Target, an HTH luxR-type domain-containing protein from Bacteroidota: MPAIKFSDIASTYNEYLDTLYAYALHLGFDDHTAMDAIHDLFYKLCTQHSSLKEIDNLKFYLFRSLRNRLVDLHRTKRECLSLHLMGEHEGVDLPFQLNVTVEDELIDKEEAEKIREKVENVLSRLTPRQREVIYLRYLQGCSYEEISEIMCMSVAGSRNLVSRSIAKLRVASLATFTIFLMVH

Starting design, a 68-residue minibinder: MPRRGRFTFKLSLEVLREALKILEAMASSDNPDELIKALMKLLEKGGRYPRRYKSPRYRREFFRRFRR

Modelled complex:
């Protein structure tokens, strides 16, 4: 029997649905899978807790829970024989996406496509783990400790991954824009 | 063009120009953290979500389990 009040769950669902959905899509899951995982997460939240106040950082809890569910779904579909010997969520890379396309109704499509290509060139230099950590750190405001829990790595590992991601973005930007100037 | 069913940021020309300016600044900035934060917020504004997940029917099916 759920112990959490309907009004509290409905409010939380409406508050976080868009953010959780976006995260699931970035992680490479389709609309149907994302919504199933989110609904399962909220059902478990209601059945496993007597109050939302039991959870210190609700946004962090929801992100971690969603990622864990999606990792489980990913592993089941791949039928990997060795995954059961690892930690449940240890070291799993999901295909985190930051893909850019041009809005369909643009009248200056040629200019937009040239700019899109430059932006995509820089972003594509990041690995999926680097894209995810930048998303969590800078868009979602997660601490290194929170990232370490969400992505199943050490705190030092999360700090290093962020640092290397920043460095790669800087180098990719330099390469994309400075090489043109050096030729002229 | 993205392959089938993948999430992409569909960006207007104005947003693309701003993203480009941020990336150009990244190469030499003393404050990459603020630039990356600005970039991520800019890209997320261009995110296009299927509207079906906001359907009243879909939400009603989920919430009926908790009205009793």
């Amino acid at each position: 029997m759920p112990a959490i009040k309907f009004s509290d769950i409905a409010s939380t669902y409406n508050e976080y649905l868009d953010t959780l959905y976006a995260y699931a899509l970035h992680l490479g899951f389709d609309d149907h899978t994302a919504m199933d995982a989110i609904h399962d997460l909220f059902y478990k939240l209601c059945t496993q807790h007597s109050s939302l106040k039991e959870i210190d950082n609700l946004k962090f809890y929801l992100f971690r829970s969603l990622r864990n569910r999606l990792v489980d779904l990913h592993r089941t579909k791949r039928e990997c024989l060795s995954l059961h010997l690892m930690g449940e969520h240890e070291g799993v890379d999901l295909p985190f996406q930051l893909n850019v396309t041009v809005e369909d109704e643009l009248i200056d499509k040629e200019e937009a496509e040239k700019i899109r290509e430059k932006v995509e060139n820089v972003l594509s230099r990041l690995t999926p783990r680097q894209r995810e950590v930048i998303y969590l750190r800078y868009l979602q405001g997660c601490s290194y400790e929170e990232i370490s829990e969400i992505m199943c790595m050490s705190v030092a590992g999360s700090r290093n991954l962020v640092s290397r991601s920043i460095a790669k973005l800087r180098v990719a930007s330099l390469a994309t824009f400075t090489i043109f100037l050096m030729v002229h | 063009m993205p392959r089938r069913g993948r999430f992409t940021f569909k960006l207007s020309l104005e947003v693309l120009r701003e993203a480009l300016k941020i990336l150009e600044a990244m190469a030499s900035s003393d404050n990459p953290d603020e630039l990356i934060k600005a970039l991520m917020k800019l890209l997320e504004k261009g995110g296009r979500y299927p509207r079906r997940y906001k359907s009243p029917r879909y939400r009603r099916e989920f919430f009926r389990r908790f009205r009793r």

The site has three parts. The binder's short strand pairs with the target's strand around Thr101. Its first two helices meet a largely hydrophobic surface that includes target Ile115, Val119, Tyr138 and Leu169, and its third helix lies along target Phe6, Tyr13, Tyr21 and Met35. No binder here was made or tested, and all structures and outcomes are computed.

## Candidate 1

The replacements are p.Tyr53Leu/p.Arg67Glu. Binder Tyr53 hydrogen-bonds to target Asp18 and lies against Tyr21 and Met35, while binder Arg67 grazes target Phe6. The candidate ranks level with the starting design, which remains the current lead. Leucine gives up the hydrogen bond but covers target Leu17, Tyr21 and Met35, so hydrophobic contact may be enough here.

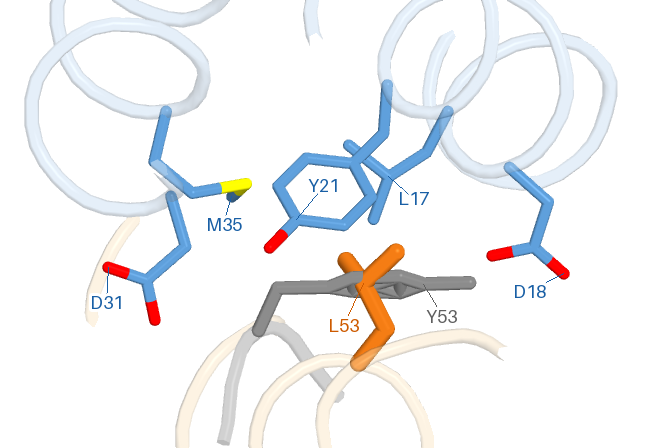
Binder p.Tyr53Leu, with the old side chain gray, the new one orange, and target Leu17, Asp18, Tyr21, Asp31 and Met35 blue. Only one of the repeated predictions is pictured each time, with dashes for its possible hydrogen bonds; the text counts only contacts that most of the models share.

## Candidate 2

In p.Leu23Met/p.Ile36Val/p.Pro50Ile, binder Leu23 starts against target Val119, Val122 and Phe177, Ile36 against target Tyr138, Ile166 and Leu169, and Pro50 against target Tyr21 and Asp31. The ranking holds steady. Methionine keeps the valines, Val36 keeps all of isoleucine's partners, and Ile50 shifts to target Asp18. Both helix positions stay aliphatic, which probably preserves the fit.

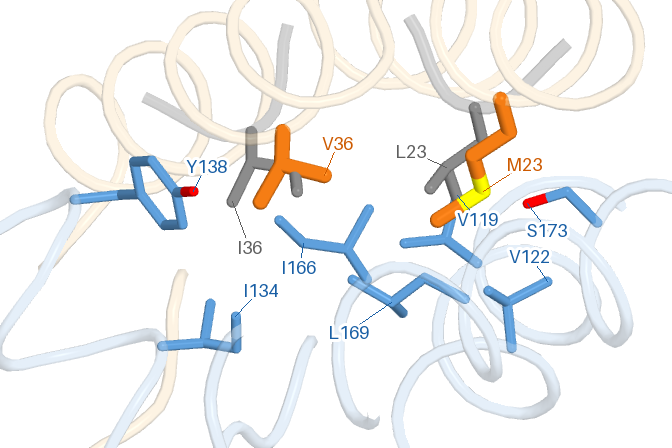
Binder p.Ile36Val/p.Leu23Met with target Val119, Val122, Tyr138, Ile166 and Leu169.

## Candidate 3

Next, p.Leu23Phe/p.Arg67Tyr changes the leucine beside target Val119 and Val122 and the arginine near target Phe6. The computed effect is neutral. Binder Phe23 additionally reaches target Leu123, and Tyr67 meets target Pro2, Phe6 and the Ile4 backbone. There seems to be room for both rings, though the added contact brings no advantage.

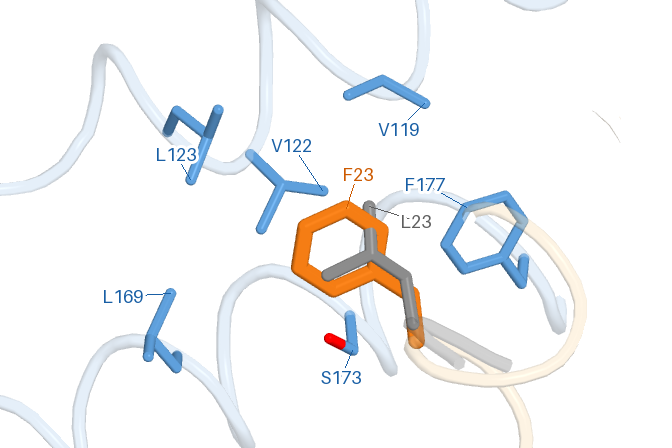
Binder p.Leu23Phe with target Val119, Val122, Leu123 and Phe177.

## Candidate 4

This candidate carries p.Ala27Gly/p.Asp33Glu/p.Leu43Ala. Binder Ala27 rests on target Ser173 and Leu174, Asp33 hydrogen-bonds to target Tyr138, and Leu43 brushes target Val100 and Leu123. It underperforms in silico and is dropped. Gly27 trades its packing for a backbone hydrogen bond to target Arg170, Glu33 loses the bond to Tyr138, and Ala43 has no stable contact. Glycine's flexibility and the lost leucine bulk could each loosen the binder's helices.

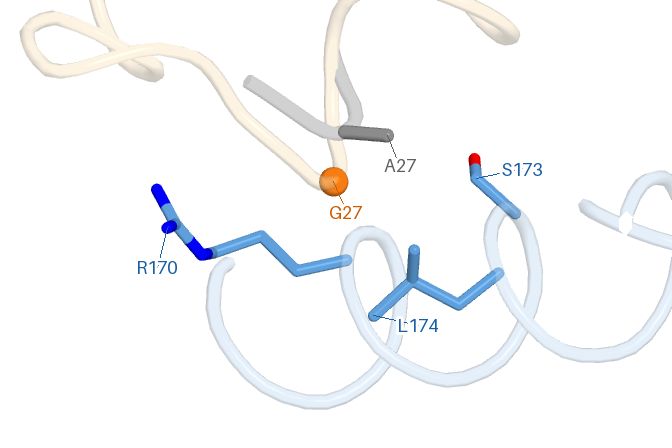
Binder p.Ala27Gly with target Arg170, Ser173 and Leu174.

## Candidate 5

With p.Leu20Gly/p.Ser28Phe/p.Asp33Thr, the binder residues changed are a leucine against target Ile115, Lys118 and Phe177, a serine at the edge of target Arg170, and the aspartate bonded to target Tyr138. The result is a tie. Gly20 loses most contact, Phe28 finds target Leu174 and Thr178, and Thr33 touches Tyr138 without a hydrogen bond. The new ring may offset the missing leucine.

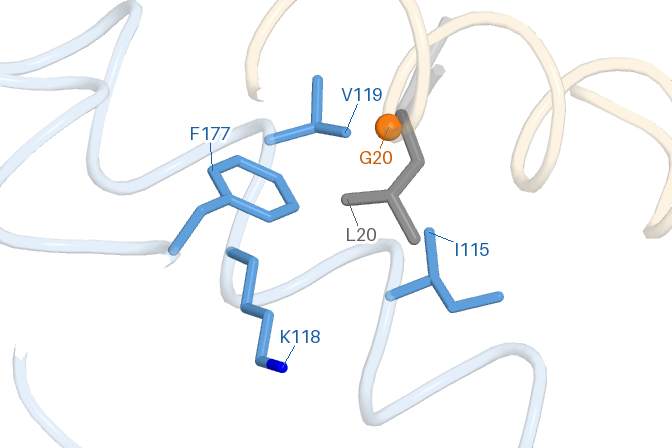
Binder p.Leu20Gly with target Ile115, Lys118, Val119 and Phe177.

## Candidate 6

Here the replacements are p.Leu13Ile/p.Lys54Met/p.Phe66His. Binder Leu13 contacts target Leu106, Glu111 and Ala112, Lys54 forms a salt bridge with target Asp18, and Phe66 meets target Phe6, Tyr43 and Cys46. Little changes in silico. Ile13 and His66 retain most of those partners. Met54 leaves the interface, but binder Arg59 takes over the bridge to Asp18, perhaps compensating.

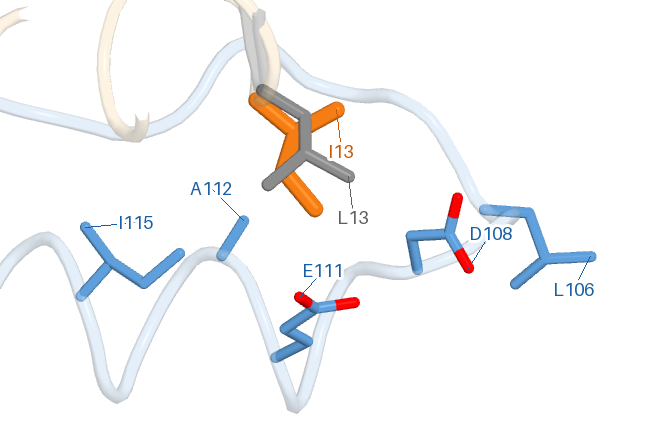
Binder p.Leu13Ile with target Leu106, Asp108, Glu111 and Ala112.

## Candidate 7

The pair p.Asp33Val/p.Leu39Ser alters the aspartate bonded to target Tyr138 and a leucine that only skims target Leu123. It is computed to be strongly unfavorable and is discarded. Binder Val33 still touches Tyr138, while Ser39 has no lasting contact. Threonine at 33 also lacks the hydrogen bond and is tolerated, so suspicion falls on Leu39, which may support the binder's own core. Neither replacement is tried alone.

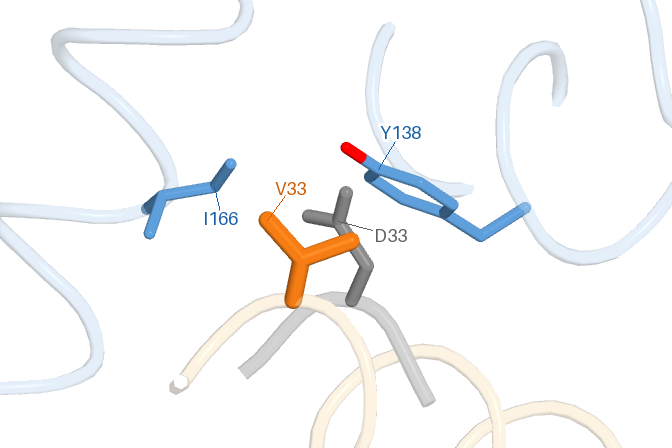
Binder p.Asp33Val with target Tyr138 and Ile166.

## Candidate 8

In p.Leu11Val/p.Glu24Asp/p.Ala27Val, binder Leu11 begins against target Val100, Glu24 against target Phe177, and Ala27 against target Ser173 and Leu174. The candidate neither gains nor loses rank. Val11 lets go of Val100 but keeps its backbone bonds to target Thr101 and Glu103, which may matter more. Asp24 scarcely reaches Phe177, and Val27 holds alanine's contacts.

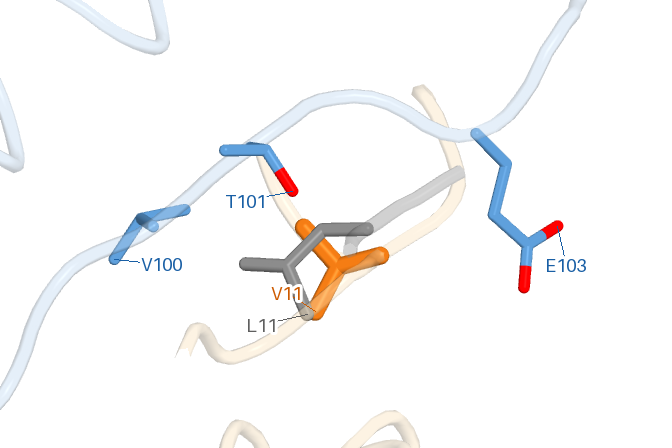
Binder p.Leu11Val with target Val100, Thr101 and Glu103.

## Candidate 9

At the N-terminus, p.Pro2Gln/p.Arg6Val replaces a proline with no regular target partner and an arginine that grazes target Gln97. The ranking is essentially unchanged. Binder Gln2 stays free and Val6 only brushes target Gln97 and Asn99, suggesting that these positions contribute little.

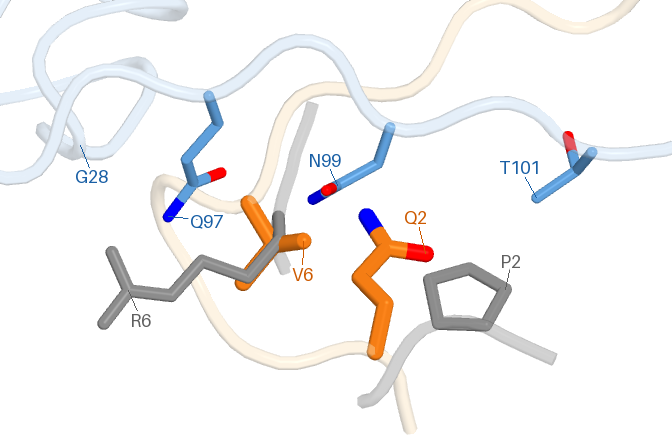
Binder p.Arg6Val/p.Pro2Gln with target Gly28, Gln97, Asn99 and Thr101.

## Candidate 10

Aromatic side chains enter with p.Ile36Tyr/p.Tyr53Trp/p.Arg67Tyr. Binder Ile36 sits among target Tyr138, Ile166 and Leu169, Tyr53 by target Asp18, Tyr21 and Met35, and Arg67 near target Phe6. This set ranks worse, and the current lead stays. Tyr36 loses Tyr138 and hydrogen-bonds to the backbone of target Ile166 and Arg170, while Trp53 covers target Leu17, Tyr21 and Met35. Tyr67 is tolerated in candidate 3, so excess bulk at 36 or 53 is the likelier cause.

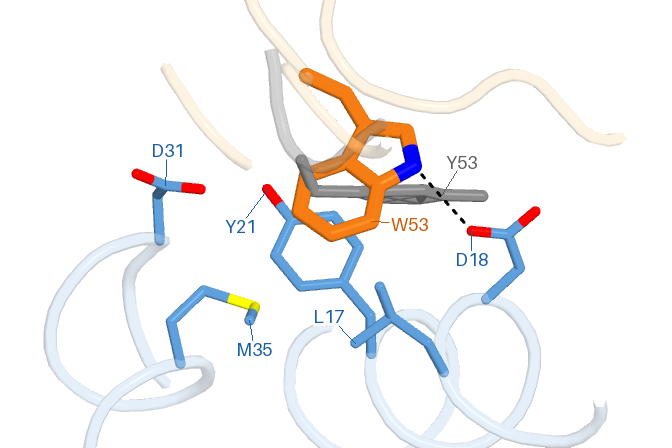
Binder p.Tyr53Trp, with the old binder laid onto the new pose, near target Leu17, Asp18, Tyr21 and Met35.

## Candidate 11

The set p.Leu23Met/p.Lys37Asp/p.Phe63Tyr changes binder Leu23 by target Val119 and Val122, Lys37 on target Tyr138, and Phe63 against target Phe6, Ala10 and Tyr13. It performs on par with the current lead. Met23 adds target Leu123 and loses Phe177, Asp37 nearly leaves Tyr138, and Tyr63 keeps only Phe6. The contacts do not explain why these losses cost so little.

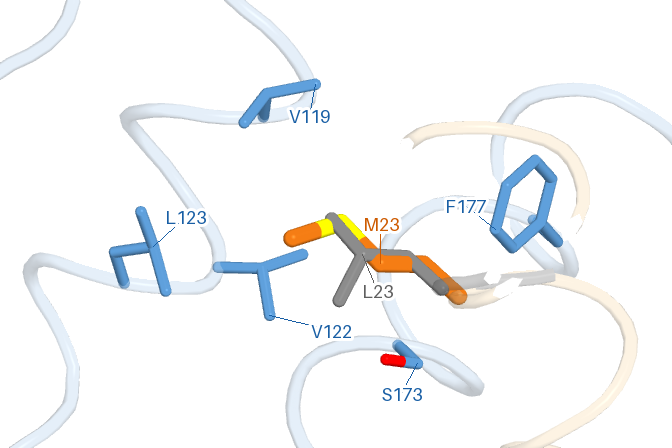
Binder p.Leu23Met with target Val119, Val122, Leu123 and Phe177.

## Candidate 12

With p.Leu20Asn/p.Tyr53Arg/p.Phe63Arg, polar residues replace binder Leu20 on target Ile115, Tyr53 on target Tyr21, and Phe63 on target Tyr13. No clear difference is computed. Asn20 retains target Ile115 and Phe177, Arg53 turns to hydrogen-bond with target Asp31 and His32, and Arg63 touches only target Phe6. The polar neighbors of position 53 apparently give it another way to engage.

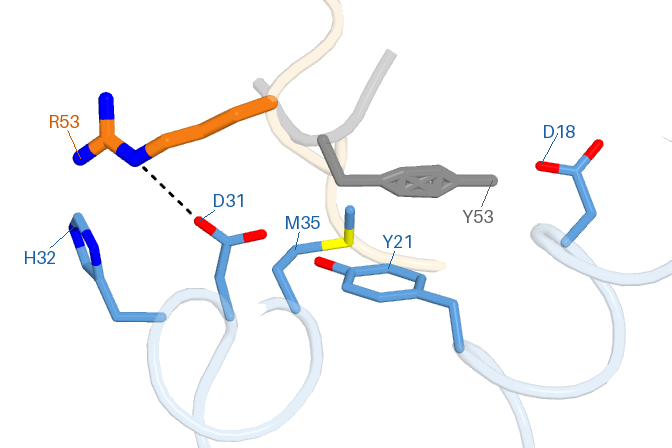
Binder p.Tyr53Arg with target Asp18, Tyr21, Asp31, His32 and Met35.

## Candidate 13

The replacements are p.Lys10Pro/p.Lys37Arg/p.Phe66Ala. Binder Lys10 forms a salt bridge with target Asp104, Lys37 leans on target Tyr138, and Phe66 contacts target Phe6, Tyr43 and Cys46. The candidate ranks about the same. Arg37 keeps Tyr138, whereas Pro10 and Ala66 make only faint contact, so neither the bridge nor the ring looks essential.

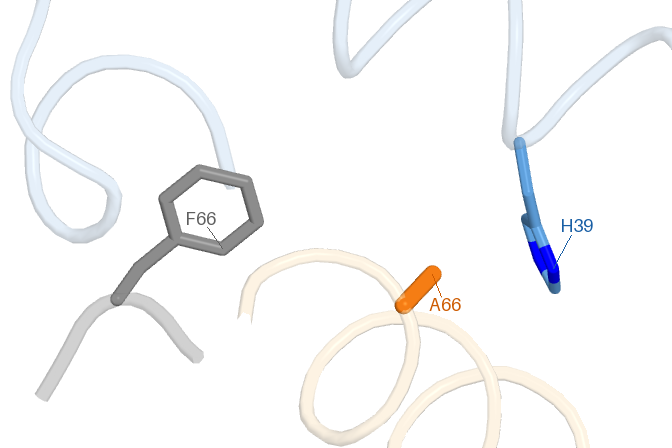
Binder p.Phe66Ala, with the old binder laid onto the new pose, and target His39.

## Candidate 14

In p.Phe7Ala/p.Met26Ile, binder Phe7 starts against target Leu25 and His26, and Met26 touches target Leu169 and bonds through the backbone with target Arg170. The pair outperforms the starting design in silico and becomes the current lead. Ala7 keeps both partners, Ile26 lies against Arg170, and binder Tyr49 gains packing and a hydrogen bond with target His26. Removing the ring may make room for that tyrosine, though the two replacements cannot be separated.

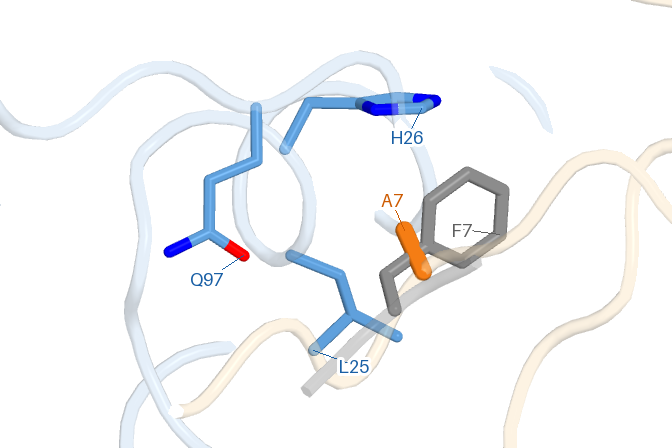
Binder p.Phe7Ala with target Leu25, His26 and Gln97.

## Candidate 15

This candidate adds p.Arg17Ala/p.Ala27Ser/p.Glu44Tyr. Binder Arg17 forms a salt bridge with target Glu111, Ala27 rests on target Ser173 and Leu174, and Glu44 touches target Leu139. The combination is computed to be unfavorable and is not kept. Ala17 loses the bridge, Ser27 keeps its neighbors, and Tyr44 extends to target His26 and Tyr135, while binder Met40 loses target Leu98. The missing charge pair, a hydroxyl beside Leu174 or crowding near Met40 could be responsible.

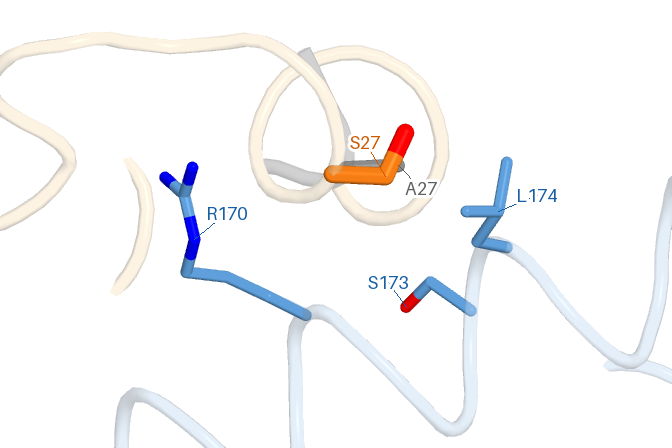
Binder p.Ala27Ser with target Arg170, Ser173 and Leu174.

## Candidate 16

Next comes p.Lys10Leu/p.Glu24Gln/p.Ser55Leu. In the current lead, binder Lys10 touches target Glu103, Glu24 touches target Phe177, and Ser55 has no consistent partner. The candidate ranks better, and all three replacements are carried forward. Leu10 lies across target Thr101 and Glu103, Gln24 keeps Phe177, and Leu55 settles against target Leu17, Tyr21 and Met35. Binder Ala7 and Thr8 also gain hydrogen bonds along the target strand. Covering the hydrophobic patch with Leu55 is a plausible benefit, but it is not isolated.

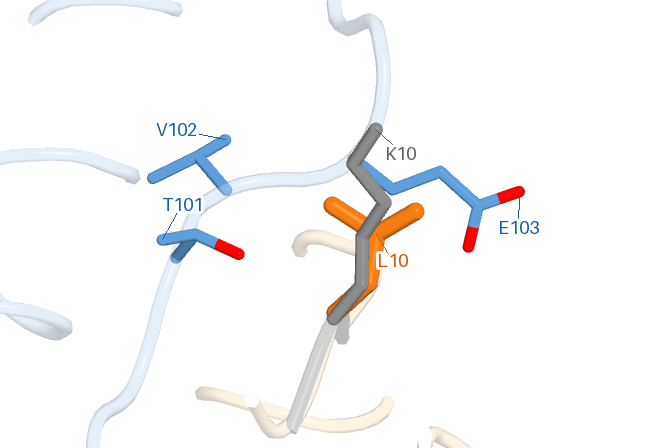
Binder p.Lys10Leu with target Thr101, Val102 and Glu103.

## Candidate 17

The pair p.Phe9Ile/p.Tyr49Arg replaces two binder rings. Phe9 contacts target His26 and Leu98, and Tyr49 spans target Tyr21, Ala22, Leu25 and His26. In silico it underperforms, leaving the current lead in place. Ile9 keeps only its backbone pairing, Arg49 keeps only His26, and binder Ala7 and Thr8 lose their bonds to target Asn99. The rings probably provide broad packing around His26 that helps seat the strand.

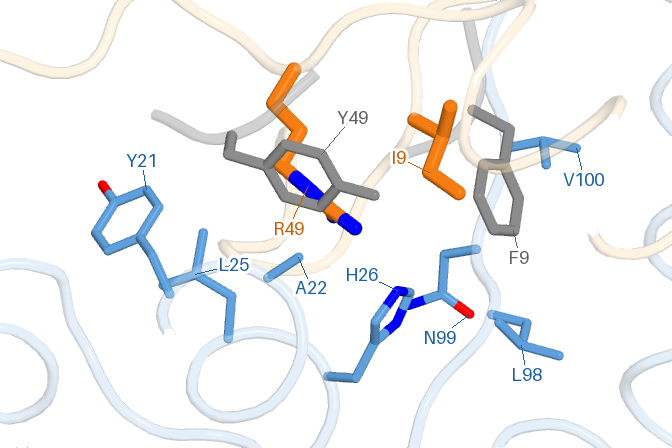
Binder p.Phe9Ile/p.Tyr49Arg with target Tyr21, Ala22, Leu25, His26 and Leu98.

## Candidate 18

In p.Met40Arg/p.Lys41Ile, binder Met40 starts among target Leu98, Ile134, Tyr135 and Leu139, while Lys41 only brushes Leu139. The candidate ranks far worse and is set aside. Arg40 leaves those partners for target Tyr138 and comes close to the like-charged target Arg137, and Ile41 makes no stable contact. An emptied hydrophobic pocket and charge repulsion are the likely causes, although Ile41 may contribute.

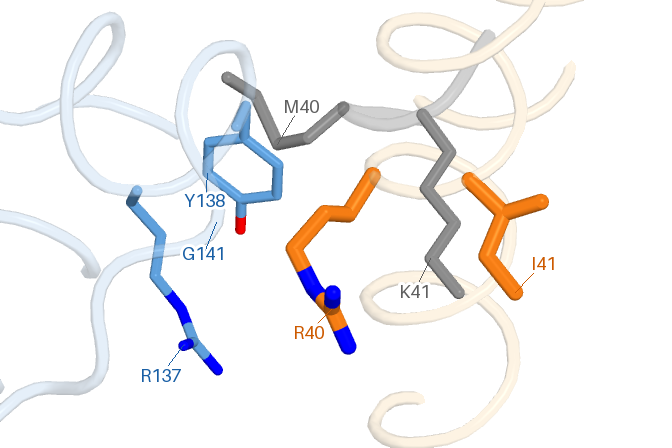
Binder p.Met40Arg/p.Lys41Ile, with the old binder laid onto the new pose, near target Arg137, Tyr138 and Gly141.

## The resulting design

Candidate 16 is the best overall, carrying p.Phe7Ala/p.Lys10Leu/p.Glu24Gln/p.Met26Ile/p.Ser55Leu. It outperforms the starting design in silico, and its interface is predicted with confidence.

Final sequence: MPRRGRATFLLSLEVLREALKILQAIASSDNPDELIKALMKLLEKGGRYPRRYKLPRYRREFFRRFRR

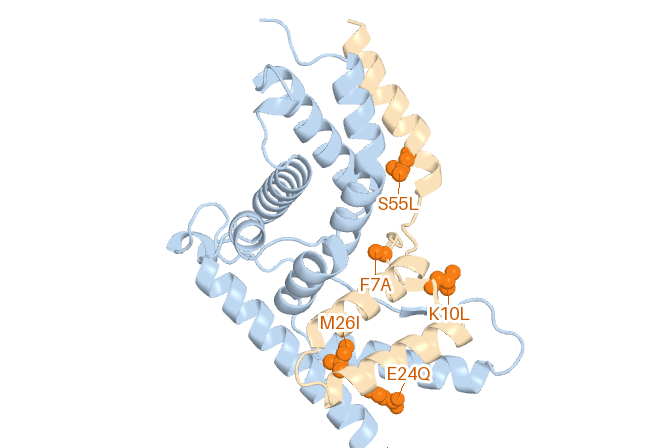
The final complex, with the target pale blue, the binder pale orange, and side chains that differ from the start as orange spheres.

## What the target wants

Every candidate combines replacements, so preferences at single positions are inferred. The predictions favor a binder strand whose residues 9 and 11 pair with the backbone of target Asn99, Thr101 and Glu103. Around target His26 they favor aromatic rings at binder 9 and 49, with alanine sufficient at 7.

On the central surface, they favor an uncharged, hydrophobic side chain such as methionine at binder 40, isoleucine or valine at 36, and leucine, methionine or phenylalanine at 23. Alanine or valine suits 27, isoleucine suits 26, and Arg17 is worth keeping opposite target Glu111. On the third helix, they favor leucine at 55 against target Leu17, Tyr21 and Met35. Binder positions 20, 53, 63, 66 and 67 accept varied side chains.

The predictions disfavor positive charge at binder 40 near target Arg137, removing both rings at 9 and 49, and enlarging 36 and 53 together. They also argue against shrinking binder Leu39 or Leu43, which make little target contact but may hold the binder's helices in place.